# Fitting a nanobody to an arginine-rich helix

An arginine sits midway along a helix of an exopolysaccharide biosynthesis protein from Morganellaceae, offering a binder both a positive charge and a long hydrocarbon stem. More arginines lie toward one end of the helix and a glutamate toward the other. This was the site for a nanobody design run. Nothing was measured in a lab: all structures and effects on binding were computed.

Target sequence: MQSYIKYKLHKWARKGSWLSDLLDRMFLRNKKIAIVSDNCWGIRLYKNLNRPYNTPFIGLTIPPDDFLKIISNLEEYLNIELKISDFSNADKFPVAFLSGIRINFIHYKNEEDAIEKWNRRRLRLMSFLNENGIDSIIFKSCHVDSKDDVFVKKFKELDLKRKIFLEKDSIIIKRNGDFPDGLELYEIRLLYYFNFIKLFKYL

Starting nanobody: QVQLVESGGGLVQPRGSLRLSCAASGFTSKTVFTSWYRQAPGKEREMVSTINRSGKFTNYSDSVKGRFTISRDNAKNTVYLHMNSLKPEDTAVYYCNADTDSEDPWGQGTQVTVSS

Structure prediction before any mutation:
Amino acid sequence: MQSYIKYKLHKWARKGSWLSDLLDRMFLRNKKIAIVSDNCWGIRLYKNLNRPYNTPFIGLTIPPDDFLKIISNLEEYLNIELKISDFSNADKFPVAFLSGIRINFIHYKNEEDAIEKWNRRRLRLMSFLNENGIDSIIFKSCHVDSKDDVFVKKFKELDLKRKIFLEKDSIIIKRNGDFPDGLELYEIRLLYYFNFIKLFKYL
Amino acid sequence: QVQLVESGGGLVQPRGSLRLSCAASGFTSKTVFTSWYRQAPGKEREMVSTINRSGKFTNYSDSVKGRFTISRDNAKNTVYLHMNSLKPEDTAVYYCNADTDSEDPWGQGTQVTVSS
Repeated sequence: MQSYIKYKLHKWARKGSWLSDLLDRMFLRNKKIAIVSDNCWGIRLYKNLNRPYNTPFIGLTIPPDDFLKIISNLEEYLNIELKISDFSNADKFPVAFLSGIRINFIHYKNEEDAIEKWNRRRLRLMSFLNENGIDSIIFKSCHVDSKDDVFVKKFKELDLKRKIFLEKDSIIIKRNGDFPDGLELYEIRLLYYFNFIKLFKYL
Repeated sequence: QVQLVESGGGLVQPRGSLRLSCAASGFTSKTVFTSWYRQAPGKEREMVSTINRSGKFTNYSDSVKGRFTISRDNAKNTVYLHMNSLKPEDTAVYYCNADTDSEDPWGQGTQVTVSS
């Protein structure tokens, strides 16, 4: 019964994504924006606002514990150059270990593509951090990859001003029981738009 | 498209100094960095230094850190590379490029030659 209502809500939110895109352009066009996500959430915002990517966290995924580690020590990890020697042999997409942090470059053509974009974009995020401080960076995680209550507690306890954890609940979870991937989760942001837009307050 | 023209290269003795200039037609909202690159004979082009639009963030390769200084004058739309304590290893064609998401062609660059 609620499954059908949930399906209709998600369909409505995805079809209404043009409205959320319009609202974003109205409210965010003059805001400083940098997004650090453990998956592909938020990429569309950069395109919608016609802005260059200023974060290396684009088109990739990072495992839960590694994500906590990298965002807890963000500046330190941004100072490390990604090199061909950091990559492992992987069949589906490039996989690197940046000083022990696993990064799955799921939307990248090859290791050279990942290296070029990560290193160019980490300097952009370092520049943003230098100009605006850590409190201006938006950190996002969600229940994809079966994150447990321990992870959620650790993420919420981090001393990071602008963070959102998008939880598994009756509204966000899909009709088939799966949690939306980062792109789908972003597309339905009308369902959590108040919590989304609050992240940008006073930027 | 941003158009960038390099100048200020020349022949200089070791431990000498040069100032390179990168004059721009205009920077856009998509221009994040302006960077100096160099290419020595038989070597790949390498990044030397970078500066953001405000000038507050700078980055240097290890080979030039402490000897080169990047700066900018936004009123003149110009980025400078101040090269001190020059070594024969610094001999290269120096290029200025805007860090955008588009692939702009490289210009001709400016030759810097350090010889005794």

Residues are numbered sequentially along each chain, with no antibody numbering scheme.

That central arginine was the target's Arg124. In the starting model, the nanobody's CDR3 loop met it and Arg120 with aspartates. CDR1 covered the target's Leu123 and a neighboring loop around Pro52, while CDR2 reached from Met126 to Glu131. A script chose the changes, and each variant was built on and compared with the current lead, the best design up to that point.

## The charged ends of the site

The first variant combined S54N and D101E, which, per the model, probably lowered affinity a great deal. The nanobody's Ser54 had hydrogen-bonded to the target's Glu131, and its Asp101 had rested against Pro52 while forming salt bridges with Arg120 and Arg124. Both replacements were polar but longer, and may have overshot their partners. The variant could not be placed reliably, and either change could have been responsible.

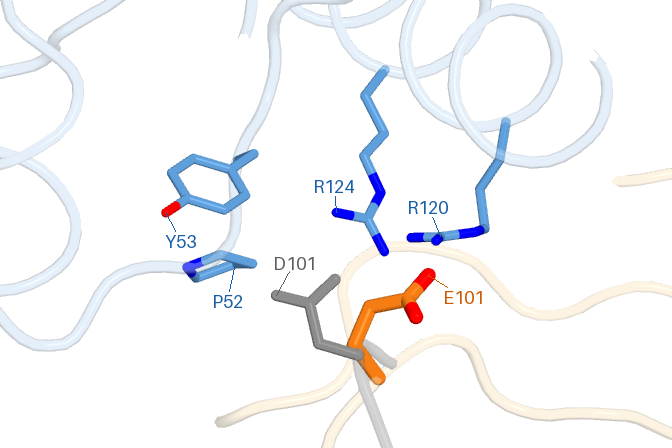
D101E overlaid on the earlier pose near the target's Pro52, Tyr53, Arg120 and Arg124, with the old side chain gray, the new one orange and target residues blue. Only one of the repeated predictions is pictured each time, with dashes for its possible hydrogen bonds; the text counts only contacts that most of the models share.

With K56S, the predicted grip on the target loosened sharply. The nanobody's Lys56 had lain against the target's Glu131 and formed a salt bridge with it. No dependable pose emerged for the variant, but serine lacks both the reach and the charge of lysine, and either could have mattered.

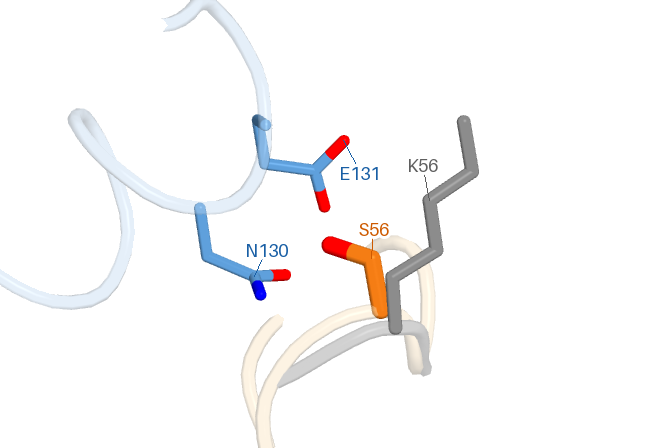
K56S overlaid on the earlier pose, beside the target's Asn130 and Glu131.

What N59F and D101G together did to predicted binding was weaken it. The nanobody's Asn59 had only grazed the target's Leu123, so phenylalanine offered more nonpolar surface there. Glycine at 101, meanwhile, removed a carboxylate that had paired with the target's arginines. The pose was uncertain, and the two effects could not be separated.

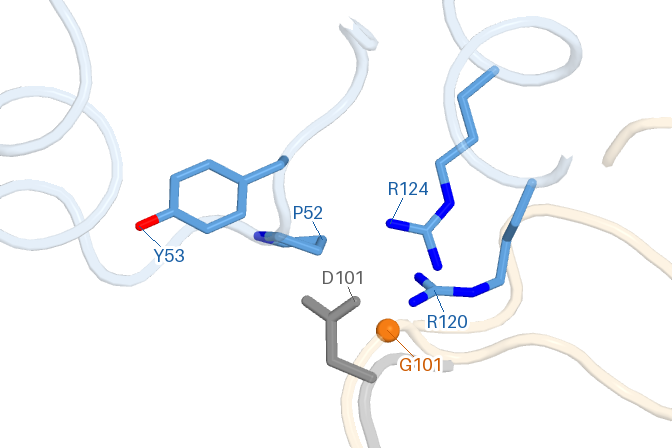
D101G with the target's Pro52, Tyr53, Arg120 and Arg124.

## Along the face of the helix

The computed outcome for V32A, against the current lead, was a large loss. The nanobody's Val32 had nestled against the target's Pro52 and Arg124, where loop and helix meet. The alanine variant had no trustworthy pose. Valine's branched side chain plausibly filled a space that a lone methyl group could not.

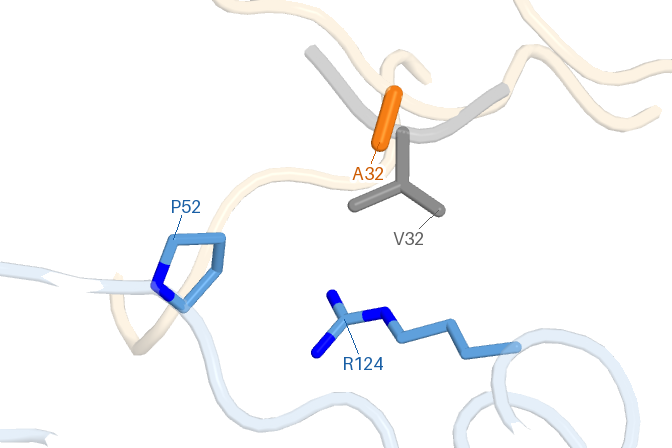
V32A beside the target's Pro52 and Arg124.

The pairing of N52F and D99E also came out far worse in the prediction. The nanobody's Asn52 had hydrogen-bonded to the target's Ser127 and Glu131, which a phenylalanine side chain cannot do. Its Asp99 had leaned on Arg120 and formed a salt bridge with Arg124, and glutamate kept that charge but moved it outward. With no settled pose, neither change could be singled out.

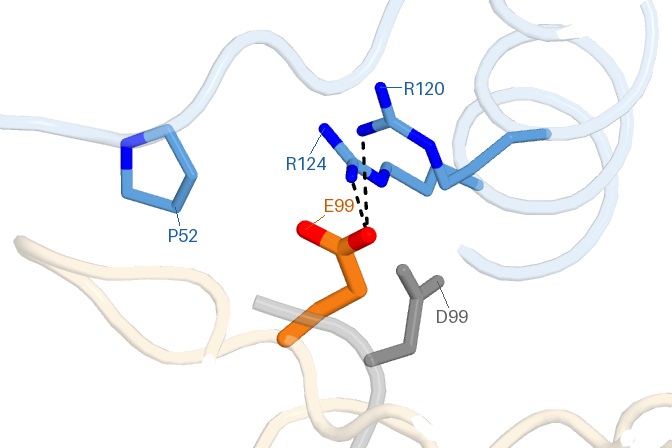
D99E with the target's Pro52, Arg120 and Arg124.

Following F57Y, the target was expected to be bound much less well than by the current lead. The nanobody's Phe57 had lain across the target's Met126, Ser127 and Asn130. Tyrosine added only a hydroxyl, yet the model could no longer position the nanobody with confidence. A polar group may have been costly to bury there without a suitable partner.

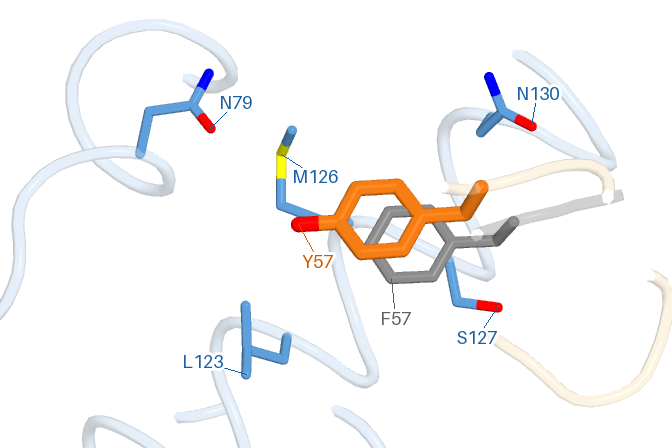
F57Y among the target's Asn79, Leu123, Met126, Ser127 and Asn130.

According to the model, S29T with N52D probably cut affinity steeply. The nanobody's Ser29 had made only glancing contact with the target's Pro52. At position 52 of the nanobody, aspartate kept asparagine's shape but replaced a hydrogen-bond donor with a negative charge, next to the target's Glu131. Repulsion was a reasonable suspect, although the pose was unresolved and S29T was never tried alone.

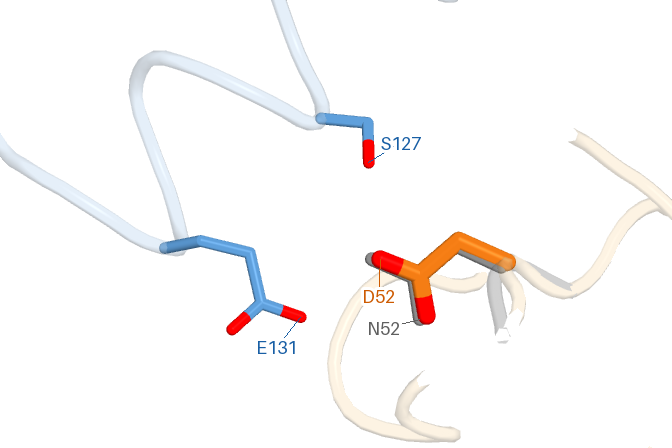
N52D overlaid on the earlier pose, near the target's Ser127 and Glu131.

## Leu123 and the arginine cluster

The modelled grip of the variant carrying N59F and S102D tightened, and it became the current lead. Where the nanobody's Asn59 had just brushed the target's Leu123, Phe59 sat against it, a natural match of nonpolar side chains. Position 102 made no lasting contact as serine or aspartate. Elsewhere, the backbone of the nanobody's Thr100 gained a hydrogen bond to Arg120, while Lys56 lost its salt bridge to Glu131.

The new ring was the more visible explanation, but extra negative charge near an arginine-rich surface might also have helped. Both changes were carried forward.

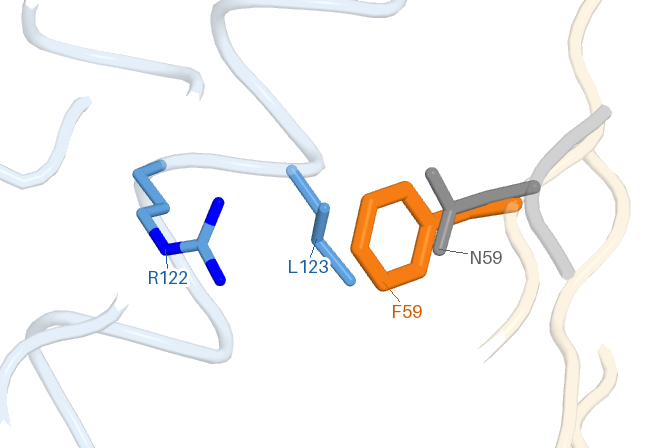
N59F beside the target's Arg122 and Leu123.

Made alone on this new lead, D101G weakened predicted binding severely. The nanobody's Asp101 had been touching the target's Pro52 and Tyr53, hydrogen-bonding to the Tyr53 backbone, and forming salt bridges with Arg121 and Arg124. Glycine has no side chain to do any of this, and the variant lacked a credible pose. The result suggested that D101G had also dragged down its earlier pairing with N59F.

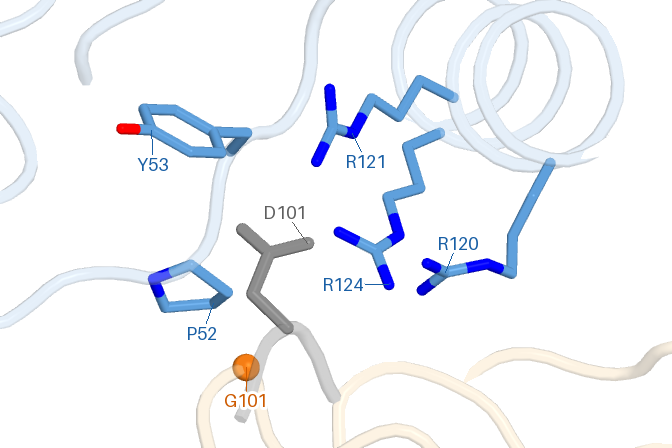
D101G overlaid on the earlier pose, with the target's Pro52, Tyr53, Arg120, Arg121 and Arg124.

For D104T, the predicted outcome relative to the current lead was a gain, and the change was kept. The nanobody's Asp104 had only skimmed the target's Arg120, and Thr104 made no persistent contact at all. The contacts did not explain the improvement, but it showed that an acid near these arginines was not automatically favored.

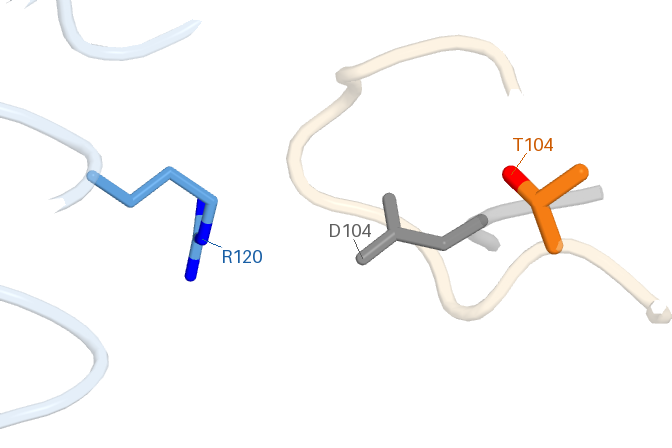
D104T near the target's Arg120.

## The Pro52 loop and the Ser127–Glu131 pair

Set against the updated lead, V32Y with N52Q was computed to be far worse. The nanobody's Tyr32 still met the target's Pro52 and Arg124, as valine had. Its Gln52 kept the hydrogen bond to Ser127 but not the one to Glu131. The nanobody's Ser54 and Lys56 also lost hold of Glu131, and Asp101 lost its bond to the Tyr53 backbone.

New contacts appeared from framework residues, Glu44 to the target's Lys83 and Ile84, and Met47 to its Glu81. One or both larger side chains may have nudged the nanobody out of register.

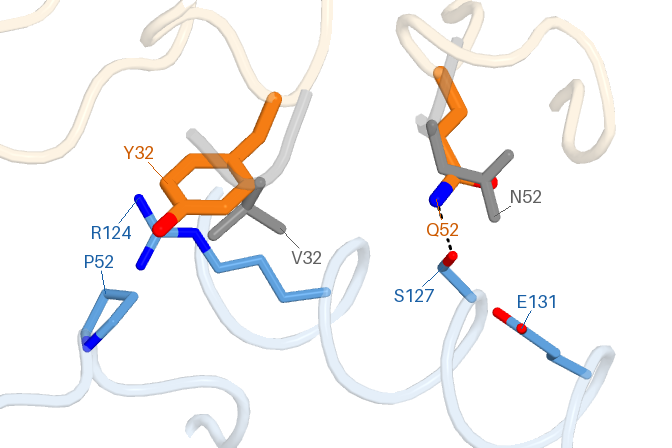
V32Y and N52Q with the target's Pro52, Arg124, Ser127 and Glu131.

After N52G and S54N, the model expected the target to be held far more weakly. The nanobody's Asn52 and Ser54 had both hydrogen-bonded to the target's Glu131, with Asn52 also reaching Ser127. Glycine removed one polar side chain and asparagine lengthened the other. That probably disrupted the network, though no reliable pose was available to show it.

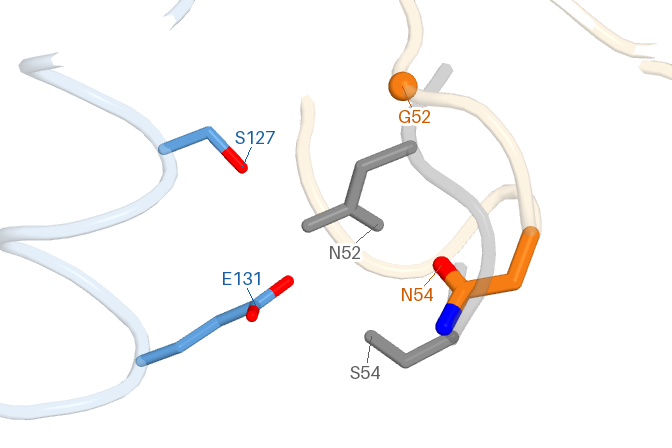
N52G and S54N beside the target's Ser127 and Glu131.

Together, K30H and V32D were predicted to lower affinity substantially. The nanobody's Lys30 had hydrogen-bonded to the target's Asn50, whereas His30 found no steady partner. Asp32 left Arg124 and kept only a faint touch on Pro52, even though its charge might have seemed suited to an arginine. The nanobody's Met47, Thr50 and Phe57 moved onto Leu123 as Phe33 came off it, and Lys56 and Phe57 lost Glu131 and Asn130, respectively. Position 32 seemed to need nonpolar shape more than charge, though K30H could have contributed.

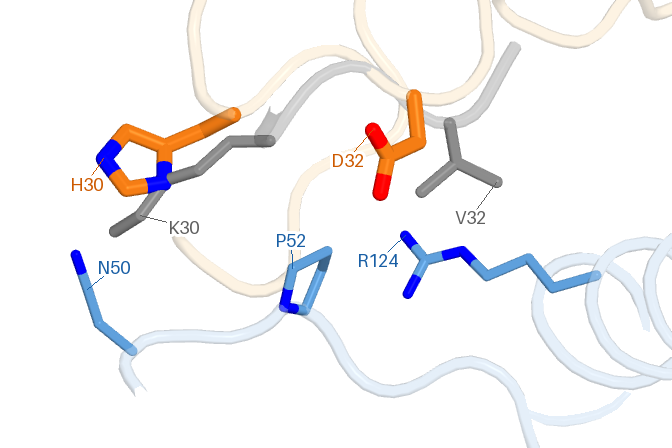
K30H and V32D with the target's Asn50, Pro52 and Arg124.

The predicted grip loosened with V32Y and N52L. The pose shifted, and the nanobody's Tyr32 kept Arg124 but lost the target's Pro52. Its Leu52, unable to make asparagine's hydrogen bonds, settled against Leu123 and Met126. The nanobody's Phe33 traded Arg124 and Ser127 for Arg120, and its Arg53 gained a salt bridge to Glu131 as Ser54 let go. These new contacts apparently did not make up for the old arrangement.

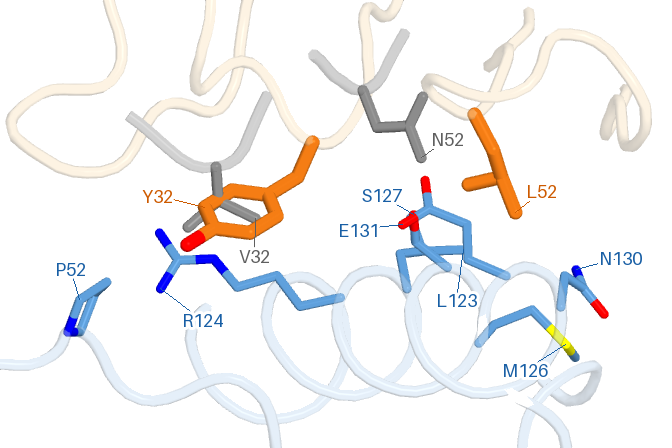
V32Y and N52L with the target's Pro52, Leu123, Arg124, Met126, Ser127 and Glu131.

## Nonpolar side chains over the helix

What F33L did to modelled binding was strengthen it, making this variant the current lead. The nanobody's Phe33 had covered the target's Leu123, Arg124 and Ser127. Leucine kept the first two and gave up Ser127. A smaller, still nonpolar side chain may have fitted more comfortably against Leu123 and the arginine's stem, although the contacts alone did not establish why.

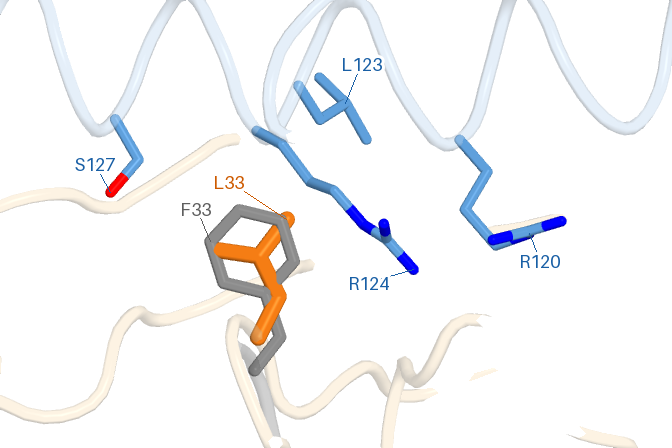
F33L with the target's Arg120, Leu123, Arg124 and Ser127.

Compared with that lead, F57Q was a large predicted loss. The nanobody's Phe57 had still been spanning the target's Met126, Ser127 and Asn130. Glutamine replaced its flat ring with a flexible polar chain, and the pose became uncertain. Together with the tyrosine result, this suggested that the spot preferred a wholly nonpolar side chain.

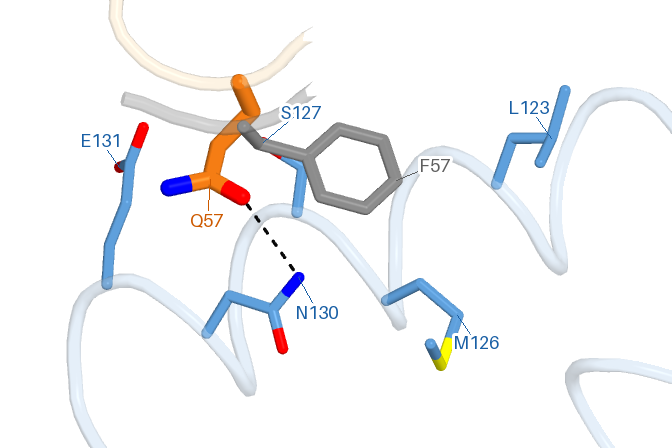
F57Q with the target's Leu123, Met126, Ser127, Asn130 and Glu131.

## What the target wants from a binder

The best design overall carried F33L, N59F, S102D and D104T. It was predicted to bind far better than the starting nanobody, with a confidently modelled interface.

Final nanobody: QVQLVESGGGLVQPRGSLRLSCAASGFTSKTVLTSWYRQAPGKEREMVSTINRSGKFTFYSDSVKGRFTISRDNAKNTVYLHMNSLKPEDTAVYYCNADTDDETPWGQGTQVTVSS

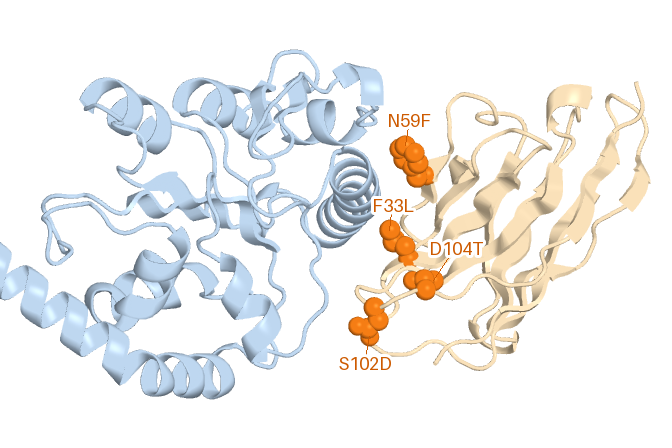
The whole final complex, with the target pale blue, the nanobody pale orange and the side chains that differ from the start as orange spheres.

At the arginine end, the predictions favored short acidic side chains. The nanobody's Asp99 and Asp101 paired with the target's Arg120 and Arg124, supported by hydrogen bonds from the Thr100 backbone, and Asp101 also engaged the Pro52–Tyr53 loop. Just outside that core, threonine was preferred to aspartate at 104.

Across the middle, they favored nonpolar side chains of the appropriate size: valine at 32 against the target's Pro52 and Arg124, leucine at 33 against Leu123 and Arg124, and phenylalanine at 57 over Met126, Ser127 and Asn130. Phe59 covered Leu123 and Met126, though its predicted benefit was never separated from that of Asp102.

At the glutamate end, they favored compact hydrogen-bond donors, Asn52 for the target's Ser127 and Glu131 and Ser54 for Glu131, with the long side chain of Lys56 lying alongside.

The clearest things to avoid, each predicted to be costly on its own, were shrinking Val32 or Lys56, removing the Asp101 side chain, and adding polarity at 57. Variants that lengthened Asp99 or Asp101, put tyrosine or aspartate at 32, or replaced Asn52 or Ser54 also fared worse in the model, but each carried a second change, so those warnings are less certain.